Tuning a nanobody against an Algoriphagus HPt domain

The target is an HPt domain-containing protein from Algoriphagus, and the sequence used here may be just one domain of it. The binding site is a largely helical surface that mixes hydrophobic side chains with polar groups and lysines.

Target sequence: MKIKMDAIETPSLQYLHSLAKGNGQFENKIIKVLIKELPYEFKDYQKAIKSKNYFLASESVHKIKHKIAFFQMKNAYSIAEAHELSLREGQLIYQGEFLEIVTKIINFLSDCMD

Starting nanobody: QVQLQESGGGLVQPGSSLRLSCAASGFNFNLAEMHWVRQAPGKGPEWVSSISLFGGETNYATSVKGRFSISRDNPSKTLYLQMNSLRPEDSAVYYCAAEDWGVLAPGDSENIYRGQGTQVTVSS

Folding the sequences together gives this model.
Amino acid sequence: MKIKMDAIETPSLQYLHSLAKGNGQFENKIIKVLIKELPYEFKDYQKAIKSKNYFLASESVHKIKHKIAFFQMKNAYSIAEAHELSLREGQLIYQGEFLEIVTKIINFLSDCMD
Amino acid sequence: QVQLQESGGGLVQPGSSLRLSCAASGFNFNLAEMHWVRQAPGKGPEWVSSISLFGGETNYATSVKGRFSISRDNPSKTLYLQMNSLRPEDSAVYYCAAEDWGVLAPGDSENIYRGQGTQVTVSS
């Protein structure tokens, strides 16, 4: 079953900024964790897809999904959730959309590190 | 069209420094793990160094560790290699290479790109 896909959002740090409540050190610590962990999680996802280990891929999607939450991308989060579940059924229905989501986030973070 | 264009090579004396640059285009640089590989005449390619997507993790071959420093600038889509304390055995063609993780079908050789290289010669 495939979820109807709305447009994938532009990432925003507004939610993270509101969580930090003006504490810039907290916000920077979270951004550093995102920058450190996301490349490894994405690389693990792609390796799992290559080896057709879709359960292992779904575990990587789970970790990445929780990072998506920091970017105020509600549709992207729903897509990642659907991709995680469909991978556990051995299906690649949302692979293209998930790649687009991660690409947008990585590009956004690269710009933030300016 | 994928392009990786190395520059900064040359002929230098032992103990000198050089900085190599690699300008990238035609793929999403931010989603690529970047590498330097070198090849001396009559020898197979030797991996030199790698750097993660945001530059937070770097790795080096034991032969260059402590002398070479890899870095990247994602806004300008440029990879660098700072080479200090150069030795004659560092003489080689240095290639910039990209492992593009932003492709739909990872694991095909089509996601690995290499430039044409820049010559580094260390000689008295």

Every structure and binding outcome described here is computed, not measured. Residues are numbered sequentially along each chain, without an antibody scheme.

The starting nanobody reaches the target with all three binding loops: CDR1 around its L31, CDR2 around its F54 and CDR3 around its W101. Each design makes substitutions in the best nanobody so far, the incumbent, and is compared with it.

1. Is predicted binding stronger or weaker with F54->L? Much stronger, and this design becomes the incumbent. In CDR2, leucine touches the same target residues as phenylalanine: I35, P39, I106, L109, S110 and M113. It may fit this mostly hydrophobic patch more comfortably than a rigid ring, but the contacts do not explain the gain, especially as binder N28 and E57 lose hydrogen bonds.

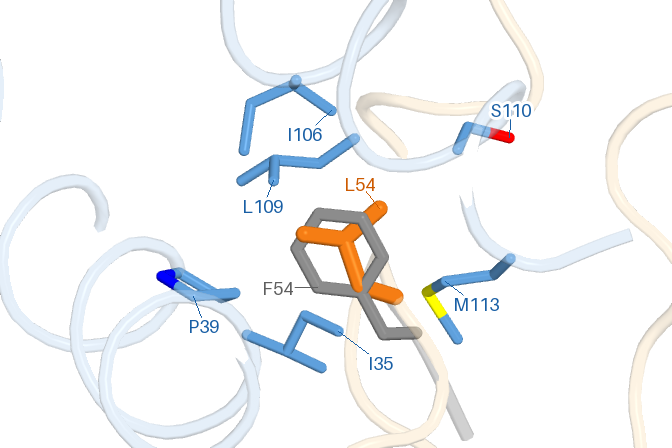
F54->L, with the old side chain gray, the new one orange and target residues, including I35, I106 and M113, blue. Dashes in these pictures mark polar contacts in a single prediction; the discussion ignores those that don't recur across predictions.

2. Suppose G107->I is present. Is the nanobody expected to bind more poorly? No, about as well as before, so the incumbent stays. This CDR3 position gives up a backbone hydrogen bond to target K50, and isoleucine finds no lasting partner. A new backbone bond from binder A105 to target Q95 may compensate.

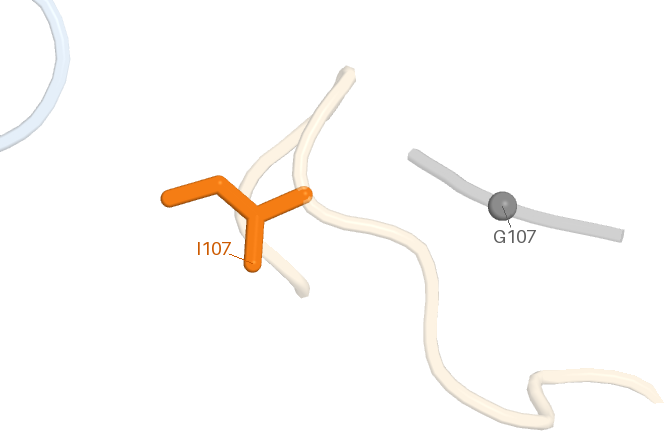
G107->I, with the old binder laid onto the new pose and no target residue near enough to draw.

3. Does a design with E57->Q and P106->S beat the incumbent? No, its predicted binding is far worse. Q57 settles against target Y40, but serine gives up proline's packing on target Q46 and I49, and binder W101 and V103 lose contacts too. Removing a rigid proline may unsettle CDR3, though neither substitution is tested alone.

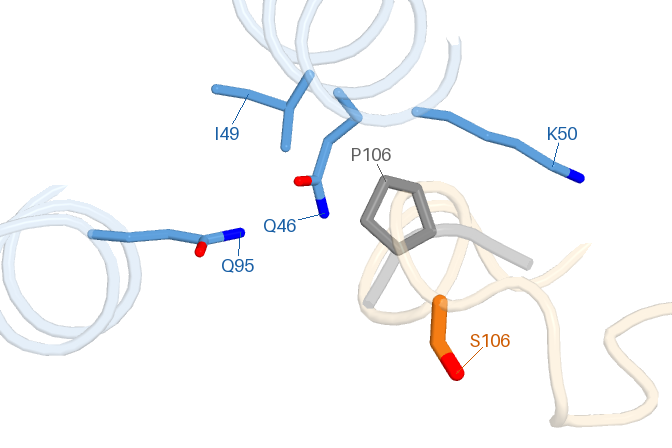
P106->S beside target Q46, I49, K50 and Q95.

4. Stronger or weaker: which describes modelled binding with P106->T and G107->E? Stronger, and both are carried forward. Threonine also gives up proline's packing, only grazing target K50, but E107 forms a salt bridge with target K52. Binder A105 and S109 gain backbone hydrogen bonds to target Q95 and K50, respectively. Either substitution could be responsible.

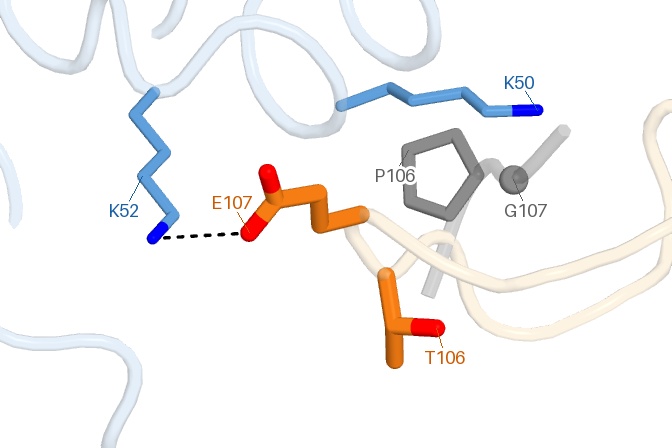
P106->T and G107->E near target K50 and K52, with the old binder laid onto the new pose.

5. Would L31->V with E57->D make a poorer binder? Yes, the prediction is poorer. The shorter valine in CDR1 keeps target T103 and I106 but no longer reaches F42. D57 gains a hydrogen bond to target Y40, so one plausible reading is that the lost hydrophobic contact outweighs the new polar one.

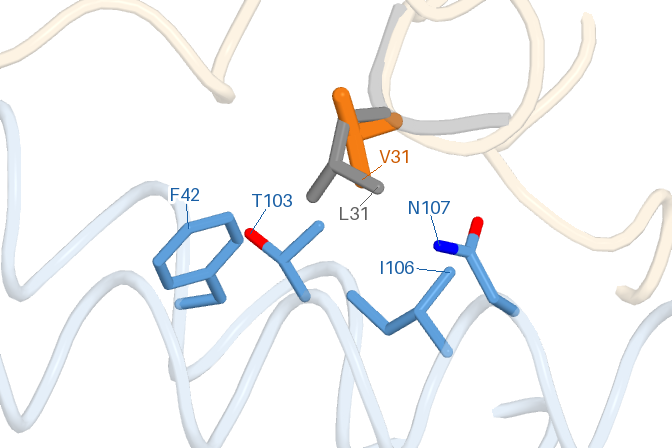
L31->V among target F42, T103, I106 and N107.

6. Is a design carrying E57->V, W101->D and L104->Y better than the incumbent? No, it is predicted to be far worse, with no reliable placement on the target. In the incumbent, W101 lies against target F42, K43, Q46 and K47, and L104 against Q95 and L99, while E57 has no steady partner. Disrupting both CDR3 contacts is the likely cost.

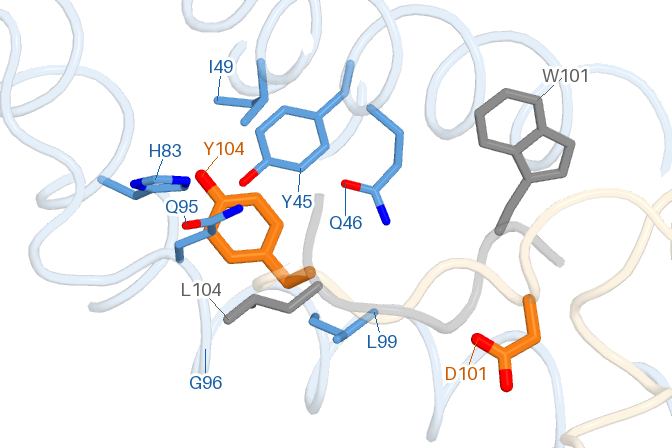
W101->D and L104->Y laid onto the earlier design's pose, near target Q46, Q95 and L99.

7. Do N28->Q and L31->W strengthen or weaken predicted binding? They weaken it greatly. Q28 loses what was only a faint contact. W31 keeps leucine's partners and adds a hydrogen bond to target N107, but CDR3 loses contacts with target F42, Q46 and Q95. The bulky ring may push that loop out of position.

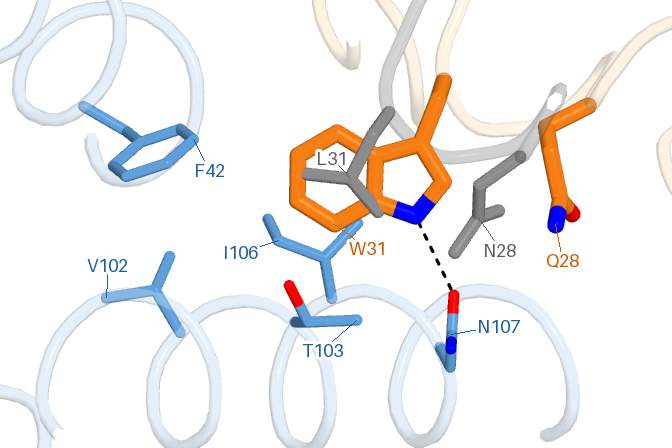
L31->W and N28->Q with target F42, T103, I106 and N107.

8. Suppose the nanobody carries G56->L and L104->T. Does modelled binding suffer? Yes, severely. L56 adds packing against target I35 and K36, while T104 keeps target Q95 but loses L99. A short, polar threonine probably replaces that leucine-to-leucine contact poorly, although the added bulk at 56 could also hurt.

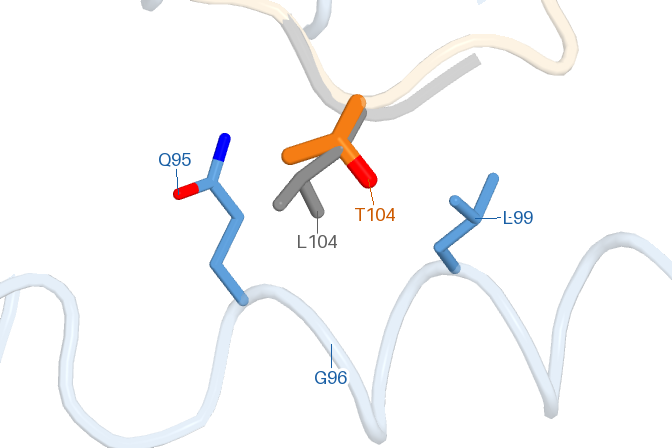
L104->T beside target Q95, G96 and L99.

9. Does N30->Q improve on the incumbent? No, predicted binding is worse. Glutamine preserves the hydrogen bond to target N107 and adds packing there and on I106, but neighbouring binder L31 loses target F42. The extra methylene seems to shift CDR1, so a local gain may cost a more useful contact next door.

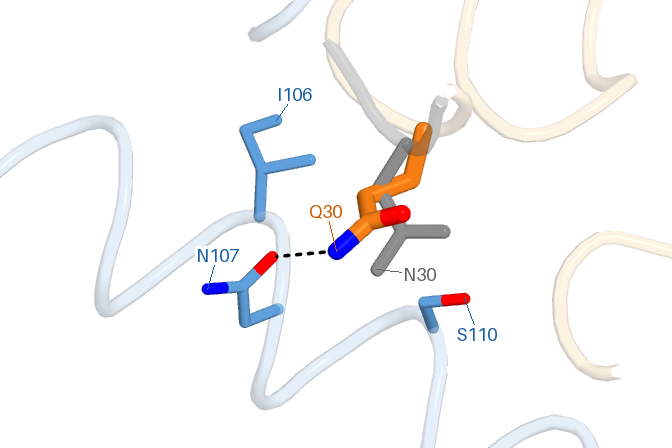
N30->Q next to target I106, N107 and S110.

10. With N28->Q, L54->S and A105->V, is binding expected to be stronger or weaker? Far weaker, and no trustworthy pose emerges. Small, polar serine is an unlikely match for the hydrophobic patch that L54 covers. Valine may also crowd the spot where binder A105 meets target I49 and Q95, but the effects cannot be separated.

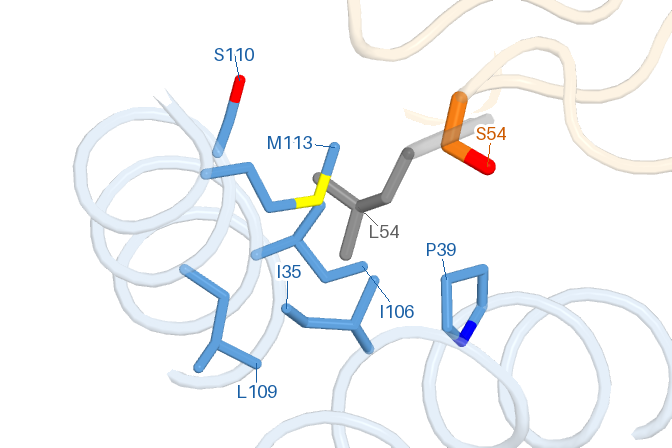
L54->S with target I35, P39, I106, L109 and M113.

11. Would E107->Q leave the nanobody a poorer binder? No, the prediction is about the same, and the incumbent stays. Neutral glutamine loses the salt bridge to target K52 and merely brushes K50. That bridge therefore appears to contribute little, as is common for charge pairs exposed to water.

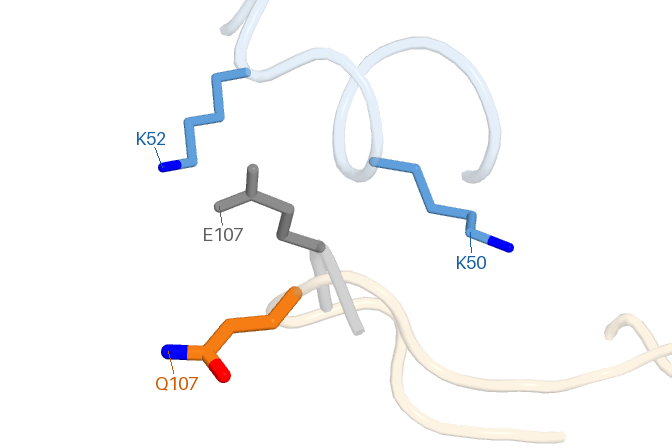
E107->Q near target K50 and K52.

12. Do L31->A, L53->I and E107->S together make a better binder? No, a worse one in the prediction. I53 keeps target P39 and adds I106, while S107 drops the bridge to target K52. A31 loses target F42 and T103 and scarcely reaches I106. Since the bridge seems dispensable, the lost CDR1 packing is a likelier cause.

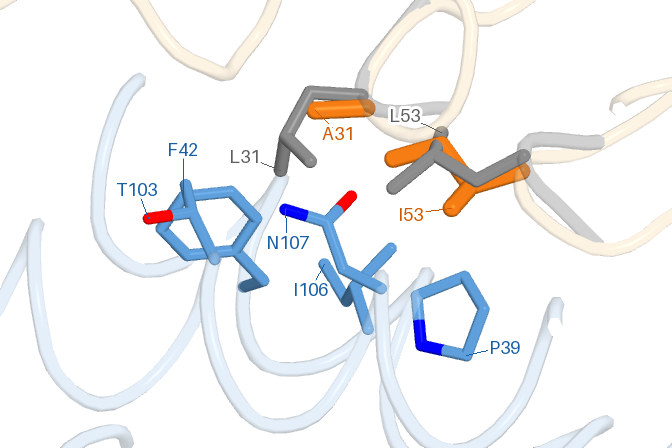
L53->I and L31->A among target P39, F42, T103 and I106.

13. Which way does computed binding move with W101->V and S109->W? It weakens. V101 retains target F42 and the backbone hydrogen bond to Q46, but loses tryptophan's broad packing across K43, Q46 and K47. W109 trades a backbone bond to target K50 for packing. A new salt bridge from binder E99 to target K43 apparently cannot make up the difference.

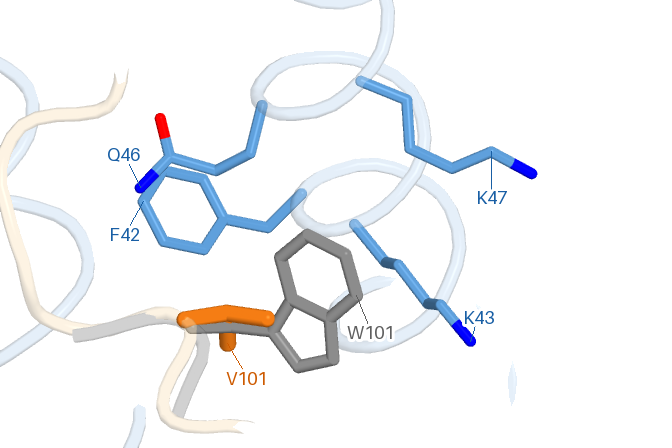
W101->V against target F42, K43, Q46 and K47.

14. Suppose L54->F, W101->Q and L104->V are combined. Is predicted binding poorer? Yes. Q101 no longer packs against target Q46 and K47, V104 loses target L99, and binder L31 slips off target F42. F54 adds target P39, yet it fared worse than leucine when compared alone, so all three substitutions may contribute.

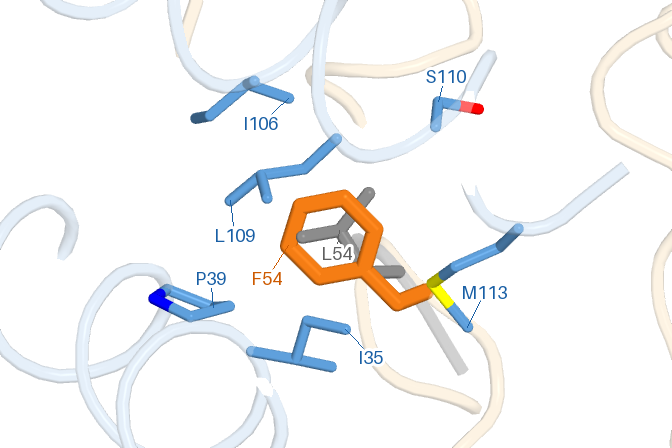
L54->F among target I35, P39, I106, L109 and M113.

15. Is the N30->W design better than the incumbent? No, its modelled binding is far worse. Tryptophan rests against target N107 without asparagine's hydrogen bond, and binder L31 again loses target F42. Together with the glutamine result, this suggests that position 30 needs a compact polar side chain.

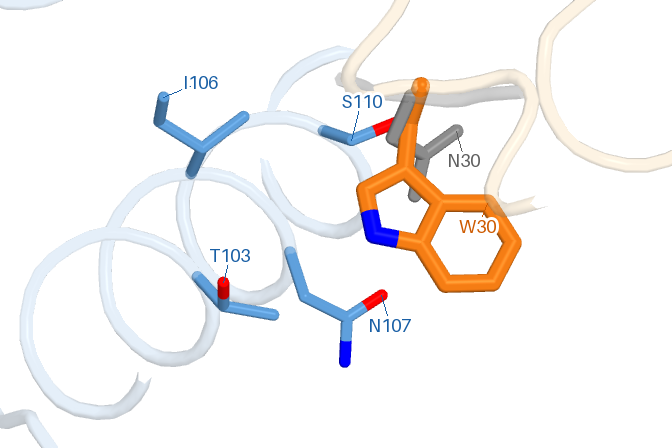
N30->W beside target T103, I106, N107 and S110.

16. Is predicted binding stronger or weaker when N30->Q is paired with E57->D? Weaker. Q30 still hydrogen-bonds to target N107, and binder L31 once more parts from target F42. D57 adds packing on target Y40, but the outcome resembles that of N30->Q alone.

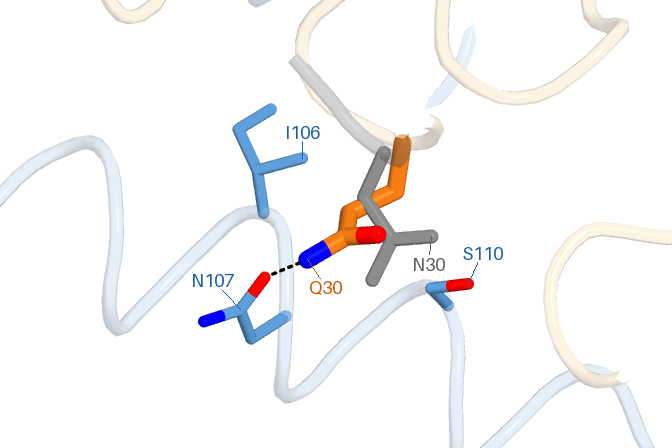
N30->Q with target I106, N107 and S110.

17. Would L31->M, G56->A and E107->S make a poorer binder? No, a better one by prediction, and all three enter the incumbent. Flexible methionine keeps target F42, T103 and I106, while alanine's methyl group meets target I35 and K36. S107 gives up the bridge to target K52 and binder S109 loses its bond to target K50, but binder A105 gains packing on Q46 and K50. Snugger packing may explain the gain, though no single substitution can take credit.

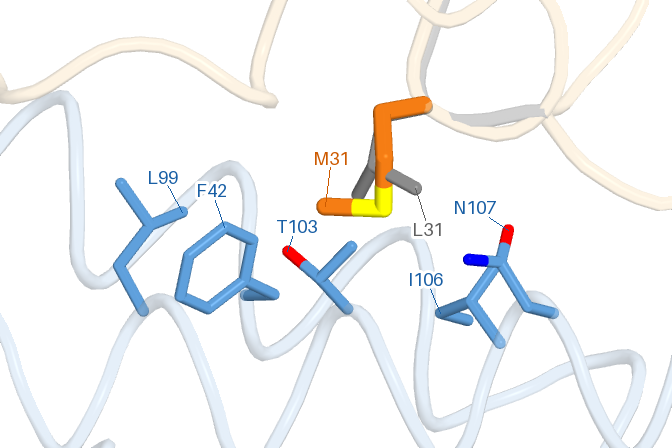
L31->M among target F42, L99, T103 and I106.

18. Can M31->S with L54->T outdo the incumbent? No, computed binding is far worse. S31 keeps only a glancing contact with target T103. T54 hydrogen-bonds to the backbone of target I35 but loses I106, L109, S110 and M113. Both small polar side chains probably leave hydrophobic surface poorly covered.

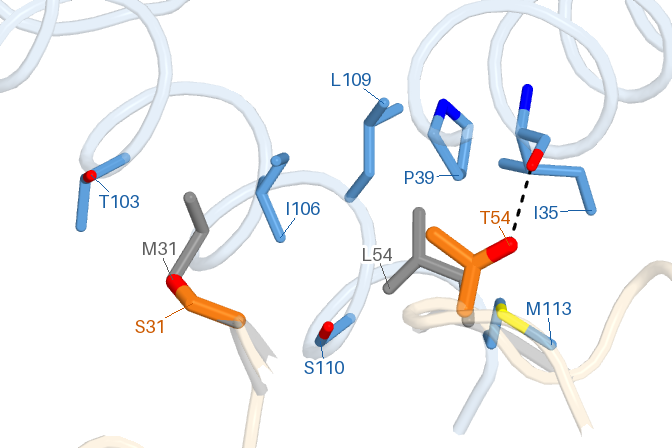
L54->T and M31->S near target I35, P39, T103, I106 and M113.

19. Do L53->N, G102->Q and A105->R give stronger or weaker predicted binding? Far weaker, with no dependable pose to inspect. In the incumbent, L53 touches target P39 and I106, G102 skims target L99, and A105 nestles against target Q46, I49 and K50. Lost hydrophobic packing, crowding and a positive charge near target lysines are all possible causes.

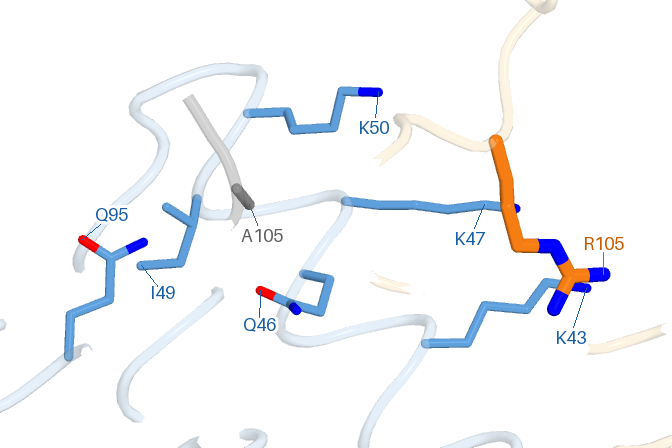
A105->R laid onto the earlier design's pose, near target Q46, K47, I49 and K50.

The best overall is design 17, which is predicted to bind far better than the start and has a confidently modelled interface. Its net substitutions are L31->M, F54->L, G56->A, P106->T and G107->S.

Final nanobody: QVQLQESGGGLVQPGSSLRLSCAASGFNFNMAEMHWVRQAPGKGPEWVSSISLLGAETNYATSVKGRFSISRDNPSKTLYLQMNSLRPEDSAVYYCAAEDWGVLATSDSENIYRGQGTQVTVSS

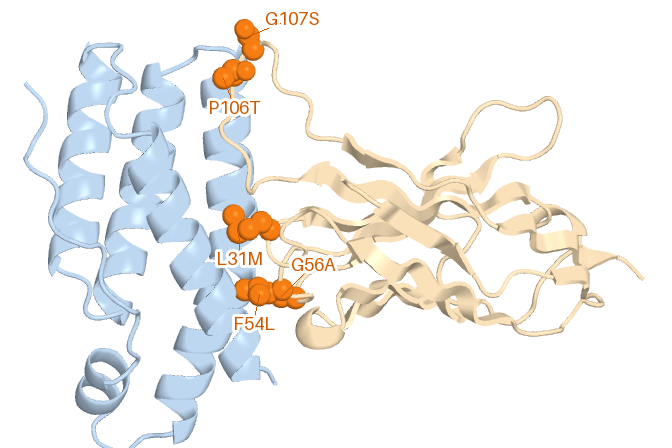
The whole final complex, with the target pale blue, the binder pale orange and side chains that differ from the start as orange spheres.

What does this target want from a binder? The predictions favor hydrophobic side chains of well-matched size. The clearest case is leucine at binder position 54, on the patch formed by target I35, I106, L109 and M113. Methionine or leucine at 31 spans target F42, T103 and I106, while asparagine at 30 hydrogen-bonds to target N107 without disturbing that packing.

In CDR3, the predictions favor tryptophan at 101 across target K43, Q46 and K47, leucine at 104 reaching target L99, and backbone hydrogen bonds to target Q46 and Q95. Alanine fits at binder positions 56 and 105. These preferences come from combined substitutions, so they are less certain. Binder E33 keeps its salt bridge to target K43 but is never varied, and binder position 107 accepts several side chains without needing a charge.

The predictions argue against enlarging binder position 30, placing aromatic rings or small polar groups at 31 or 54, and shrinking 101 or 104. An added hydrogen bond or salt bridge repeatedly fails to rescue a design that gives up this central packing.